# Antibody Fv design against the RQC P-site tRNA stabilizing factor

## The starting design

The starting design is an antibody Fv modelled against the bacterial RQC P-site tRNA stabilizing factor.

Target sequence: MRLDKYLKVSRLIKRRPVANEACDAGRITVNGKVAKASLNVKVGDVIEITFGDKKVKVEVLSIEETYKKEEAKELYKVL

Starting Fv: VH: EVKLVESGGGLVKPGGSLKLSCTASGITLSNHYLSWVRQIPEKRLEWVASISNTGSITYPDSVKGRFTISRDNVRNILYLQMSSLRSEDTALYYCARGRELAYWGQGTLVTVSS VL: DIVMTQAAFSNPVTLGTSASISCRSTKSLLDDEGYTFLYWYLQKPGQSPQLLIYQGSELASGVPDRFSSSGSGTDFTLRISRVEAEDVGVYYCAQRGSTPITFGGGTKLEIK

Computed backbone of the complex, before any changes:
Amino acid sequence: MRLDKYLKVSRLIKRRPVANEACDAGRITVNGKVAKASLNVKVGDVIEITFGDKKVKVEVLSIEETYKKEEAKELYKVL
Amino acid sequence: EVKLVESGGGLVKPGGSLKLSCTASGITLSNHYLSWVRQIPEKRLEWVASISNTGSITYPDSVKGRFTISRDNVRNILYLQMSSLRSEDTALYYCARGRELAYWGQGTLVTVSS
Amino acid sequence: DIVMTQAAFSNPVTLGTSASISCRSTKSLLDDEGYTFLYWYLQKPGQSPQLLIYQGSELASGVPDRFSSSGSGTDFTLRISRVEAEDVGVYYCAQRGSTPITFGGGTKLEIK
Repeated sequence: MRLDKYLKVSRLIKRRPVANEACDAGRITVNGKVAKASLNVKVGDVIEITFGDKKVKVEVLSIEETYKKEEAKELYKVL
Repeated sequence: EVKLVESGGGLVKPGGSLKLSCTASGITLSNHYLSWVRQIPEKRLEWVASISNTGSITYPDSVKGRFTISRDNVRNILYLQMSSLRSEDTALYYCARGRELAYWGQGTLVTVSS
Repeated sequence: DIVMTQAAFSNPVTLGTSASISCRSTKSLLDDEGYTFLYWYLQKPGQSPQLLIYQGSELASGVPDRFSSSGSGTDFTLRISRVEAEDVGVYYCAQRGSTPITFGGGTKLEIK
């Protein structure tokens, strides 16, 4: 699954174009490396997202397409 | 190639117990949403249990308290422990993977009859 | 529980023509984010079910684009353009918007 899609499905970033822009701006790292929106996410990857002055760090638990809002939090854990 | 294979079906008397297994090849069951779905011969499909990748478990009222879903992530096996079996539990039991029920095994037949 | 209703049989179709299969739910499957929790499965003779459509209208991987689904929250239609012999089987709609997950009774597609 592409990083931009994973960010949307997990609701870490609500809109795919916004996720894409965040990748292009260097605000997203995967395993410590700035990541392109096209990066294929794997279980166990560590994603860090910079939201202005705040950072969110998560570990990928599952790479499944889910669209239920309440299930989105099962795709990752906050570190 | 992804393959799900159910086993442990058979003939059992009412009130009896049976443990079904689902093994997987080509995928790791850990961190996946997993379900058991049954099909009454020539009839409808009925969902009977799910376990999420985080371990959250759900059942319909028809089996709650009689069936237990579990997962062994080390052995890569999904289980369904069935107890207090009734004639209406007679069905072909499938394991399925994914929140969309995208991947299905071939099923294992459970017959509950006197 | 959300009840899913289908007719048991479709009208038999001629190969290469279109078919439609209807499904109704007792509650809306549309959520507040615009997602529709409707699913379509095909069970070919002697086989287990296979996913065709998820999330209302999304085509599952490996499913030909002659399959499509449309709907209005409680009324849904699976369309099959250019029906082929391999499309024979029973089509089930299902919902996952509410627990328990529920399936329609299935609609058998027959070829003339």

All structures here are predictions, and every effect on binding comes from calculation rather than experiment. Antibody residues are marked HC (heavy chain) or LC (light chain) and numbered sequentially along each chain. Unmarked residues belong to the target.

The Fv sits across the target's loop from Leu61 to Lys68 and the helix that follows. HC Asn31 and HC Tyr33 make backbone hydrogen bonds with Ser62 and Glu64, CDR-H2 gathers around Glu74, and HC Arg99 forms salt bridges with Glu71 and Glu74. LC Tyr35, LC Phe37 and LC Gln55 lie against Tyr67, while LC Asp32, LC Glu33 and LC Arg96 pair with Lys69, Arg11 and Glu71, respectively.

## The heavy-chain loops and the light-chain rim

The first candidate combines HC Asn31→Thr with HC His32→Tyr and is predicted to bind more tightly. The threonine keeps the backbone hydrogen bond to Ser62 and adds packing against Val43, while the tyrosine rests on Glu64, which histidine only grazed. Either added contact could explain the gain, and both edits carry forward into the current lead.

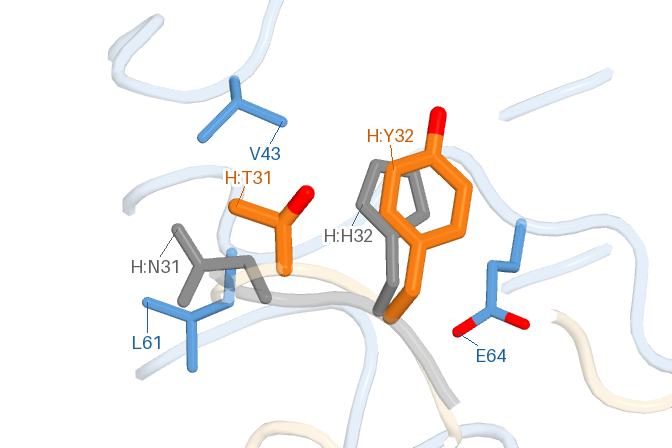
HC Asn31→Thr and HC His32→Tyr near Val43, Leu61 and Glu64, with old side chains gray, new ones orange and target residues blue. Dashes in these pictures mark polar contacts in a single prediction; the text counts only contacts that most of the models share.

HC Tyr32→Leu, HC Asn53→Arg and LC Arg96→His together are expected to reduce affinity sharply. No reliable bound structure emerges, so the new contacts are unknown. The replaced residues supplied packing on Glu64, a hydrogen bond to the Glu74 backbone and a salt bridge with Glu71.

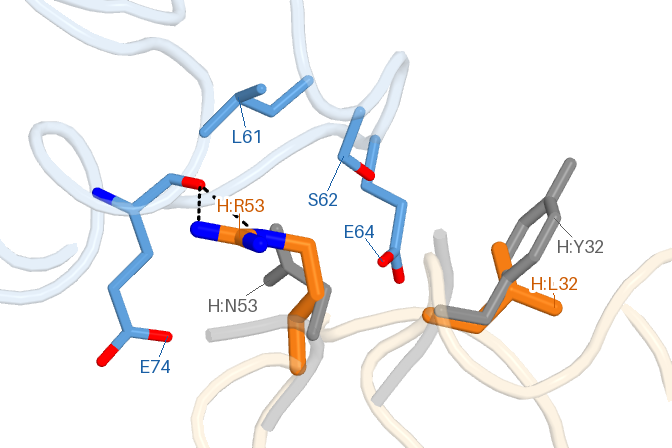
HC Asn53→Arg and HC Tyr32→Leu beside Leu61, Ser62, Glu64 and Glu74.

With HC Arg99→Asp and LC Tyr35→Trp, the Fv is predicted to bind far worse, and its position is uncertain. In the current lead, the arginine pairs with Glu64, Glu71 and Glu74, so an aspartate there would probably be repelled. Tryptophan also lacks the tyrosine hydroxyl available for bonding to Lys8.

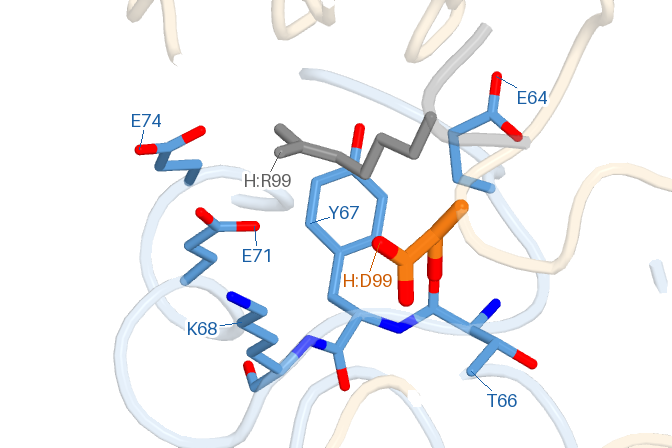
HC Arg99→Asp among Glu64, Thr66, Glu71 and Glu74.

The next candidate, HC Thr31→Asn, HC Tyr32→His and HC Thr54→Tyr, is expected to be a much weaker binder. The two reversions give up packing on Val43 and Glu64. The new tyrosine lies against Glu74, but that residue loses its hydrogen bonds to CDR-H2, perhaps because the ring crowds the loop.

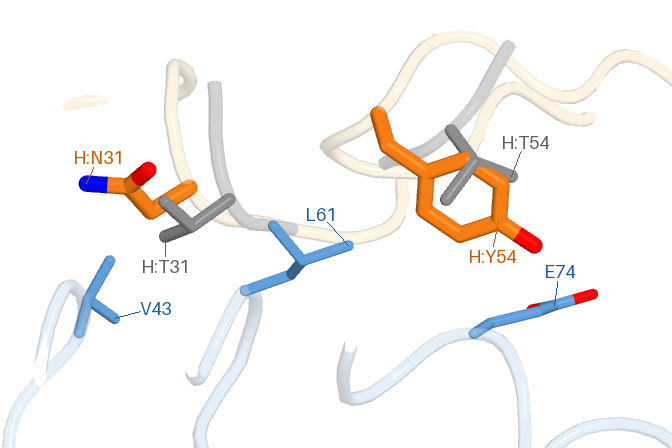
HC Thr31→Asn and HC Thr54→Tyr with Val43, Leu61 and Glu74.

Pairing HC Asn53→Phe with LC Tyr35→Phe is predicted to weaken binding greatly. Neither phenylalanine can make the side-chain hydrogen bonds its predecessor offered to the Glu74 backbone or Lys8. Without a dependable model of the complex, the cause stays open.

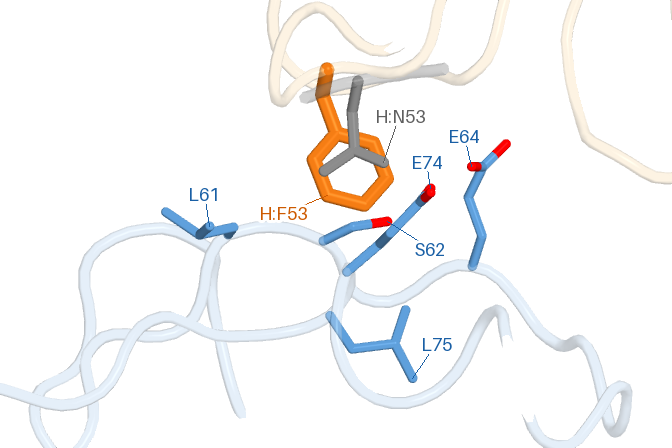
HC Asn53→Phe near Leu61, Ser62, Glu74 and Leu75.

## The acidic patch at Glu64, Glu71 and Glu74

HC Thr31→Ile, HC Ser52→Val and HC Arg99→Gln give a candidate predicted to bind far more weakly, again with no settled placement. Valine lacks the hydroxyl that bonded to Glu74, and glutamine cannot form the arginine's salt bridges. Isoleucine adds bulk beside Val43, to unknown effect.

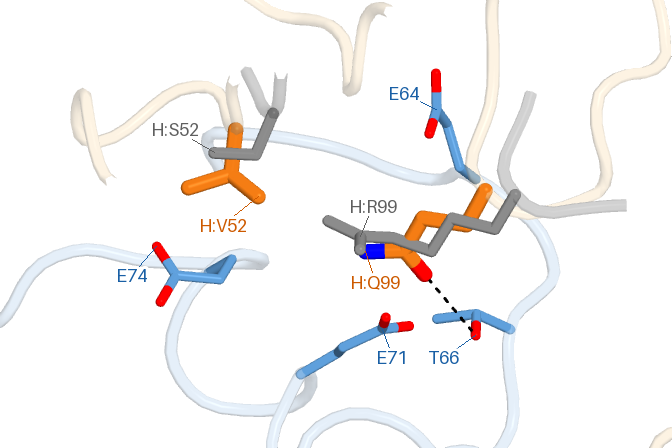
HC Arg99→Gln and HC Ser52→Val facing Glu64, Thr66, Glu71 and Glu74.

Combining HC Thr31→Lys, HC Tyr33→Arg and LC Tyr35→Leu is expected to reduce affinity substantially. The lysine keeps the threonine's contacts, and the arginine adds salt bridges with Glu71 and Glu74. However, HC Ser52 and HC Thr54 lose their hydrogen bonds to Glu74, and the leucine stays on Tyr67 without bonding to Lys8. The added charge pairs apparently do not repay these losses.

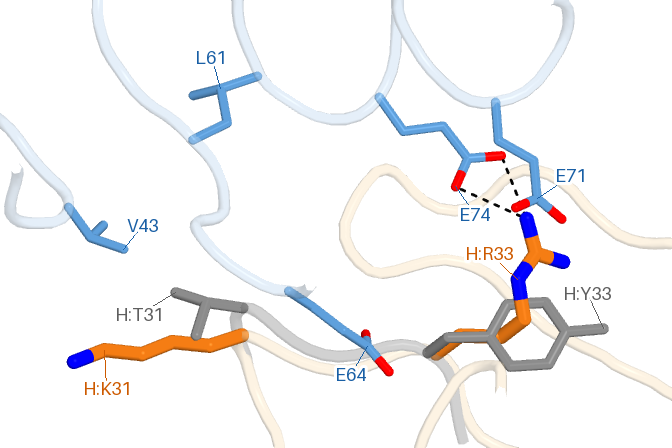
HC Thr31→Lys and HC Tyr33→Arg with Val43, Glu64, Glu71 and Glu74.

HC Tyr33→Phe with HC Gly98→Ser leaves predicted binding essentially unchanged. The hydrogen bond from HC residue 33 to Glu64 is a backbone contact and survives removal of the hydroxyl. The serine, like the glycine, only skims Glu64. Neither edit is kept.

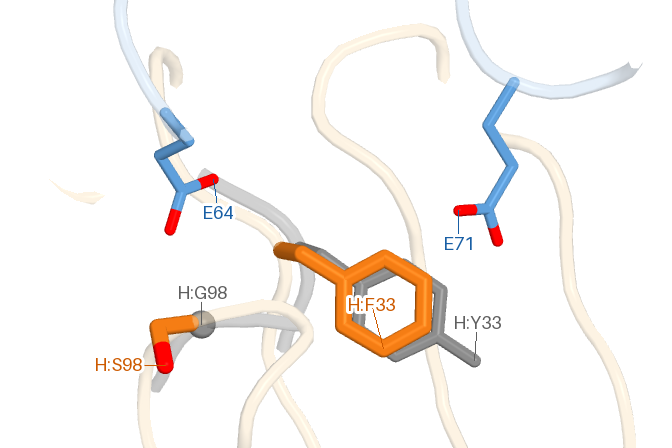
HC Tyr33→Phe and HC Gly98→Ser near Glu64 and Glu71.

On its own, HC Arg99→Lys is predicted to strengthen binding. Lysine retains the salt bridges with Glu71 and Glu74, trades the one with Glu64 for packing, and adds a hydrogen bond to Thr66. The slimmer side chain may fit this site better, even though HC Tyr32 eases off Glu64 and HC Thr54 and HC Ser56 stop bonding to Glu74. This candidate becomes the current lead.

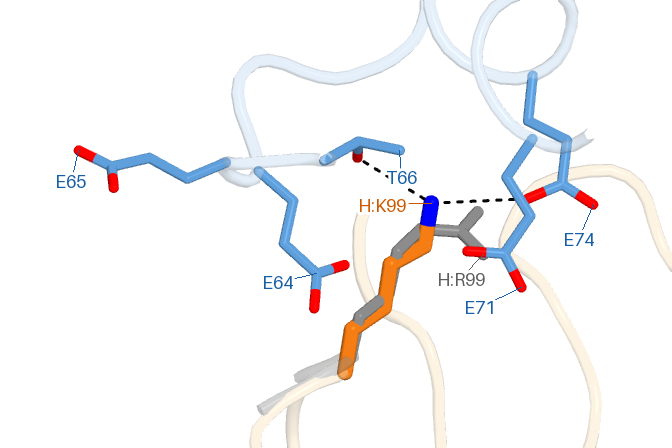
HC Arg99→Lys among Glu64, Thr66, Glu71 and Glu74.

## The target loop from Leu61 to Lys68

For HC Asn53→Val, HC Glu100→Arg and LC Gly97→Ser, expected affinity stays about the same. Valine exchanges the hydrogen bond to the Glu74 backbone for packing on Leu61 and Ser62. The arginine pairs with Glu65 and the serine makes a backbone hydrogen bond with Lys68, but HC Lys99 loses its bond to Thr66. Gains and losses may cancel, and the current lead stands.

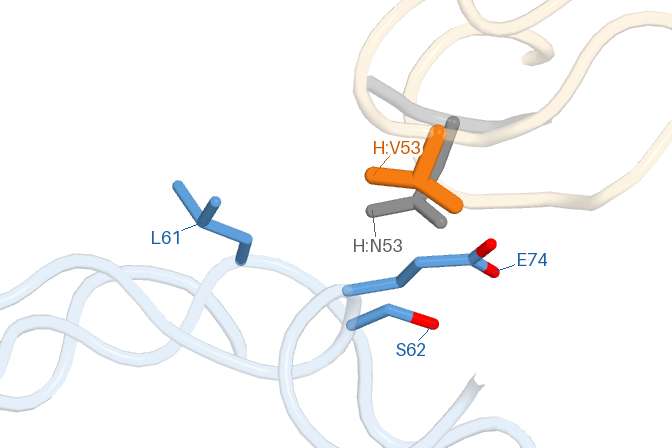
HC Asn53→Val beside Leu61, Ser62 and Glu74.

A candidate carrying HC Tyr32→His, HC Asn53→Pro and LC Tyr35→His is predicted to bind much worse. The histidines rest on Glu64 and Tyr67, and the proline on Ser62. The old bonds to the Glu74 backbone and Lys8 disappear, as does the salt bridge between HC Lys99 and Glu74. New contacts form elsewhere, so these losses are only a partial explanation.

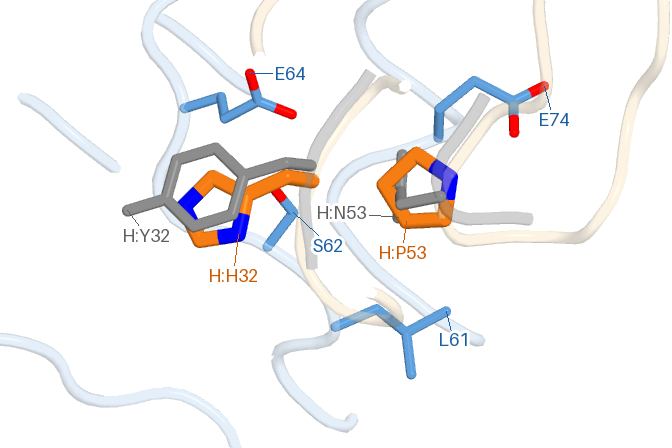
HC Asn53→Pro and HC Tyr32→His near Leu61, Ser62, Glu64 and Glu74.

Making HC Gly98→Thr and LC Phe37→Tyr is predicted to weaken binding markedly. The threonine remains marginal to Glu64, and the tyrosine keeps the phenylalanine's contact with Lys68 but leaves Tyr67. HC Lys99 loses its Thr66 bond and Glu71 packing, and HC Thr31 its Ser62 bond. The spread of changes suggests that the whole Fv shifts.

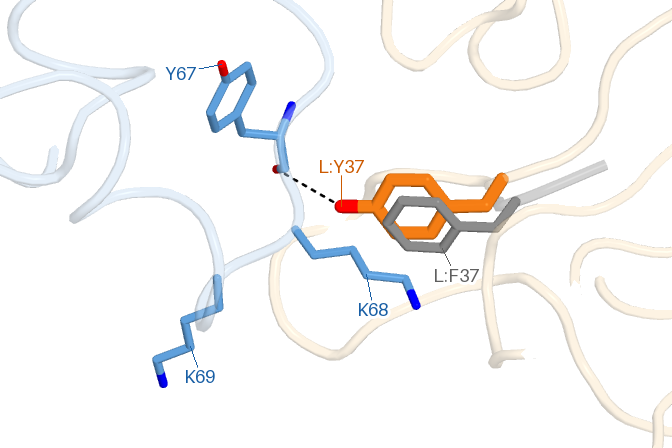
LC Phe37→Tyr next to Tyr67, Lys68 and Lys69.

HC Tyr32→Lys plus HC Asn53→Leu is expected to make a far weaker binder. The lysine finds no stable partner, and the leucine swaps the Glu74 backbone bond for packing on Leu61. Although HC Arg97 gains a salt bridge with Glu64, CDR-H1 loses its hold on Val43, Ser62 and Glu64, which probably matters more.

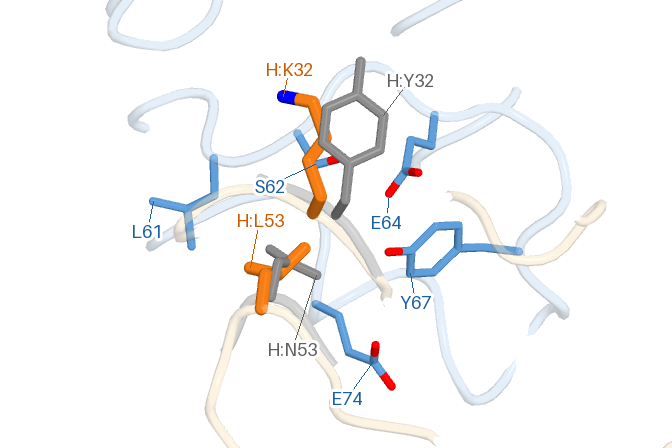
HC Asn53→Leu and HC Tyr32→Lys with Leu61, Ser62, Glu64 and Glu74.

## Glu74 and the flanking contacts

HC Ser52→Asn, HC Lys99→Tyr and LC Gly97→Ser are together expected to enhance affinity. The asparagine packs against and hydrogen-bonds to Glu74, which the serine now scarcely reaches. Tyrosine gives up the lysine's salt bridges but still covers Glu64, Thr66 and Glu71 and bonds to Glu74, so positive charge seems dispensable here. LC Ser97 adds a backbone bond with Lys68, while LC Tyr35 loses its bond to Lys8. All three edits enter the current lead.

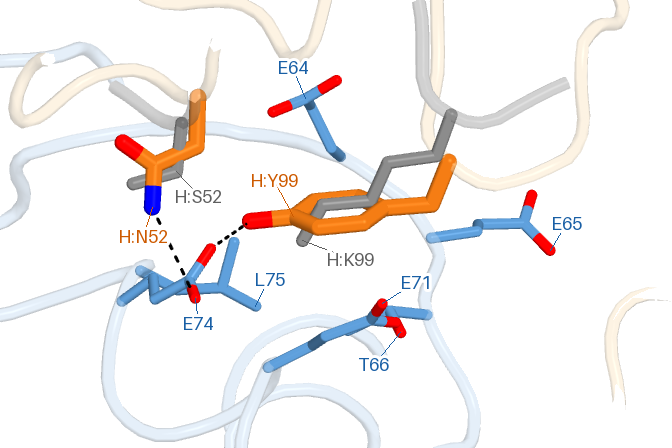
HC Lys99→Tyr and HC Ser52→Asn among Glu64, Thr66, Glu71 and Glu74.

With HC Thr31→Gly, HC Tyr32→His and LC Arg96→Tyr, the candidate is predicted to bind much more weakly. Glycine preserves the Ser62 backbone bond but has no side chain to meet Val43, and histidine draws back from Glu64. The light-chain tyrosine loses both the Glu71 salt bridge and the Lys68 backbone bond. Removing a positive charge near Lys68 apparently fails to compensate.

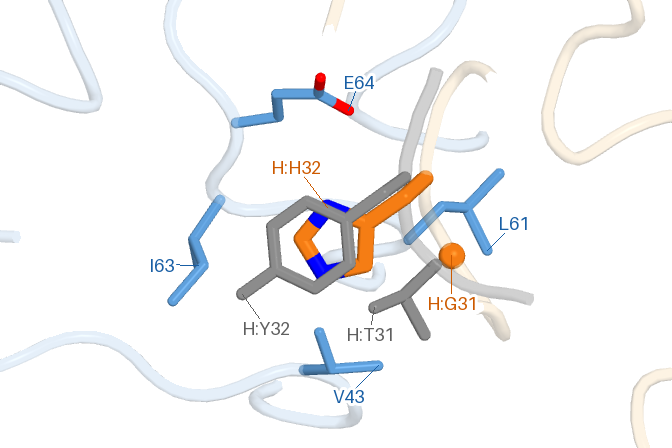
HC Thr31→Gly and HC Tyr32→His near Val43, Leu61 and Glu64.

The combination of HC Asn53→Val, HC Thr54→Lys and HC Ala102→Asp is predicted to bind better. Valine trades the Glu74 backbone bond for packing on Leu61. Where threonine had no lasting contact, lysine lies along Leu61 and Glu74 and hydrogen-bonds to the backbone of Lys73 and Tyr76. Neither residue at HC position 102 steadily touches the target. The lysine is a plausible source of the gain, though it is not tested alone, and all three edits are kept.

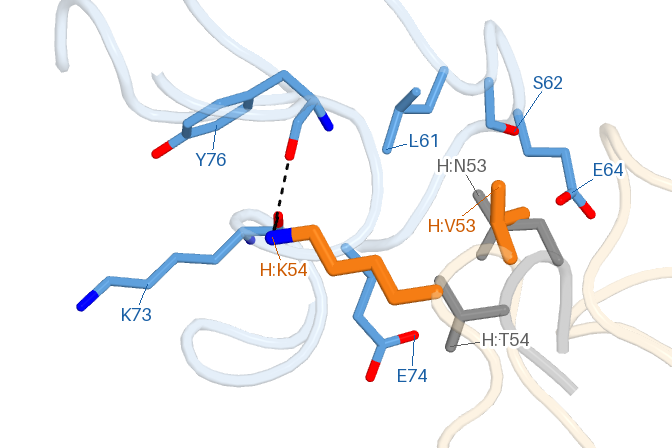
HC Asn53→Val and HC Thr54→Lys with Leu61, Lys73, Glu74 and Tyr76.

## The resulting complex

That candidate is the best overall. Its interface is modelled with confidence, and it is predicted to bind far more tightly than the starting design. It differs from the start by HC Thr31, HC Tyr32, HC Asn52, HC Val53, HC Lys54, HC Tyr99, HC Asp102 and LC Ser97.

Final Fv: VH: EVKLVESGGGLVKPGGSLKLSCTASGITLSTYYLSWVRQIPEKRLEWVASINVKGSITYPDSVKGRFTISRDNVRNILYLQMSSLRSEDTALYYCARGYELDYWGQGTLVTVSS VL: DIVMTQAAFSNPVTLGTSASISCRSTKSLLDDEGYTFLYWYLQKPGQSPQLLIYQGSELASGVPDRFSSSGSGTDFTLRISRVEAEDVGVYYCAQRSSTPITFGGGTKLEIK

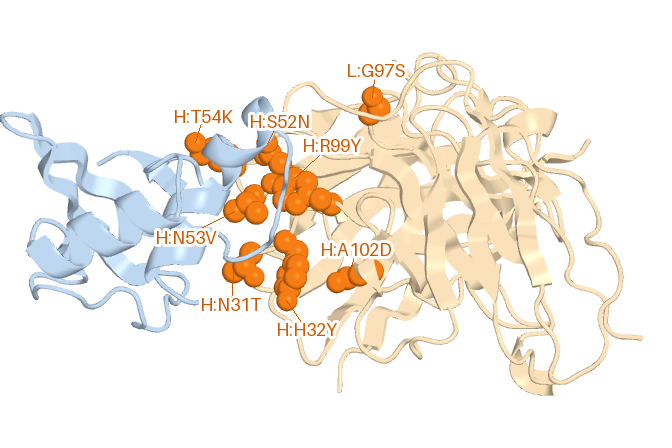
The final complex, with the target pale blue, the Fv pale orange and side chains that differ from the start as orange spheres.

## What the target wants from a binder

Most edits come in groups, so preferences at single positions are largely inferred. At the acidic patch, the predictions favor a side chain at HC 99 that packs across Glu64, Thr66 and Glu71 and makes a polar contact with Glu74, as lysine and tyrosine do. They also favor asparagine at HC 52 for Glu74, compact valine at HC 53 for Leu61, and lysine at HC 54 to reach the backbone of Lys73 and Tyr76. In CDR-H1, HC Thr31 and HC Tyr32 supply packing on Val43 and Glu64 alongside the loop's backbone bonds.

On the light-chain side, the favored designs keep LC Tyr35 and LC Phe37 against Tyr67, LC Arg96 paired with Glu71, and acidic LC Asp32 and LC Glu33 facing Lys69 and Arg11.

The predictions argue against aspartate or glutamine at HC 99, larger residues or proline at HC 53, and replacing HC Tyr32, LC Tyr35 or LC Arg96. Extra salt bridges bring no predicted benefit in candidates that also lose the surrounding packing and hydrogen bonds.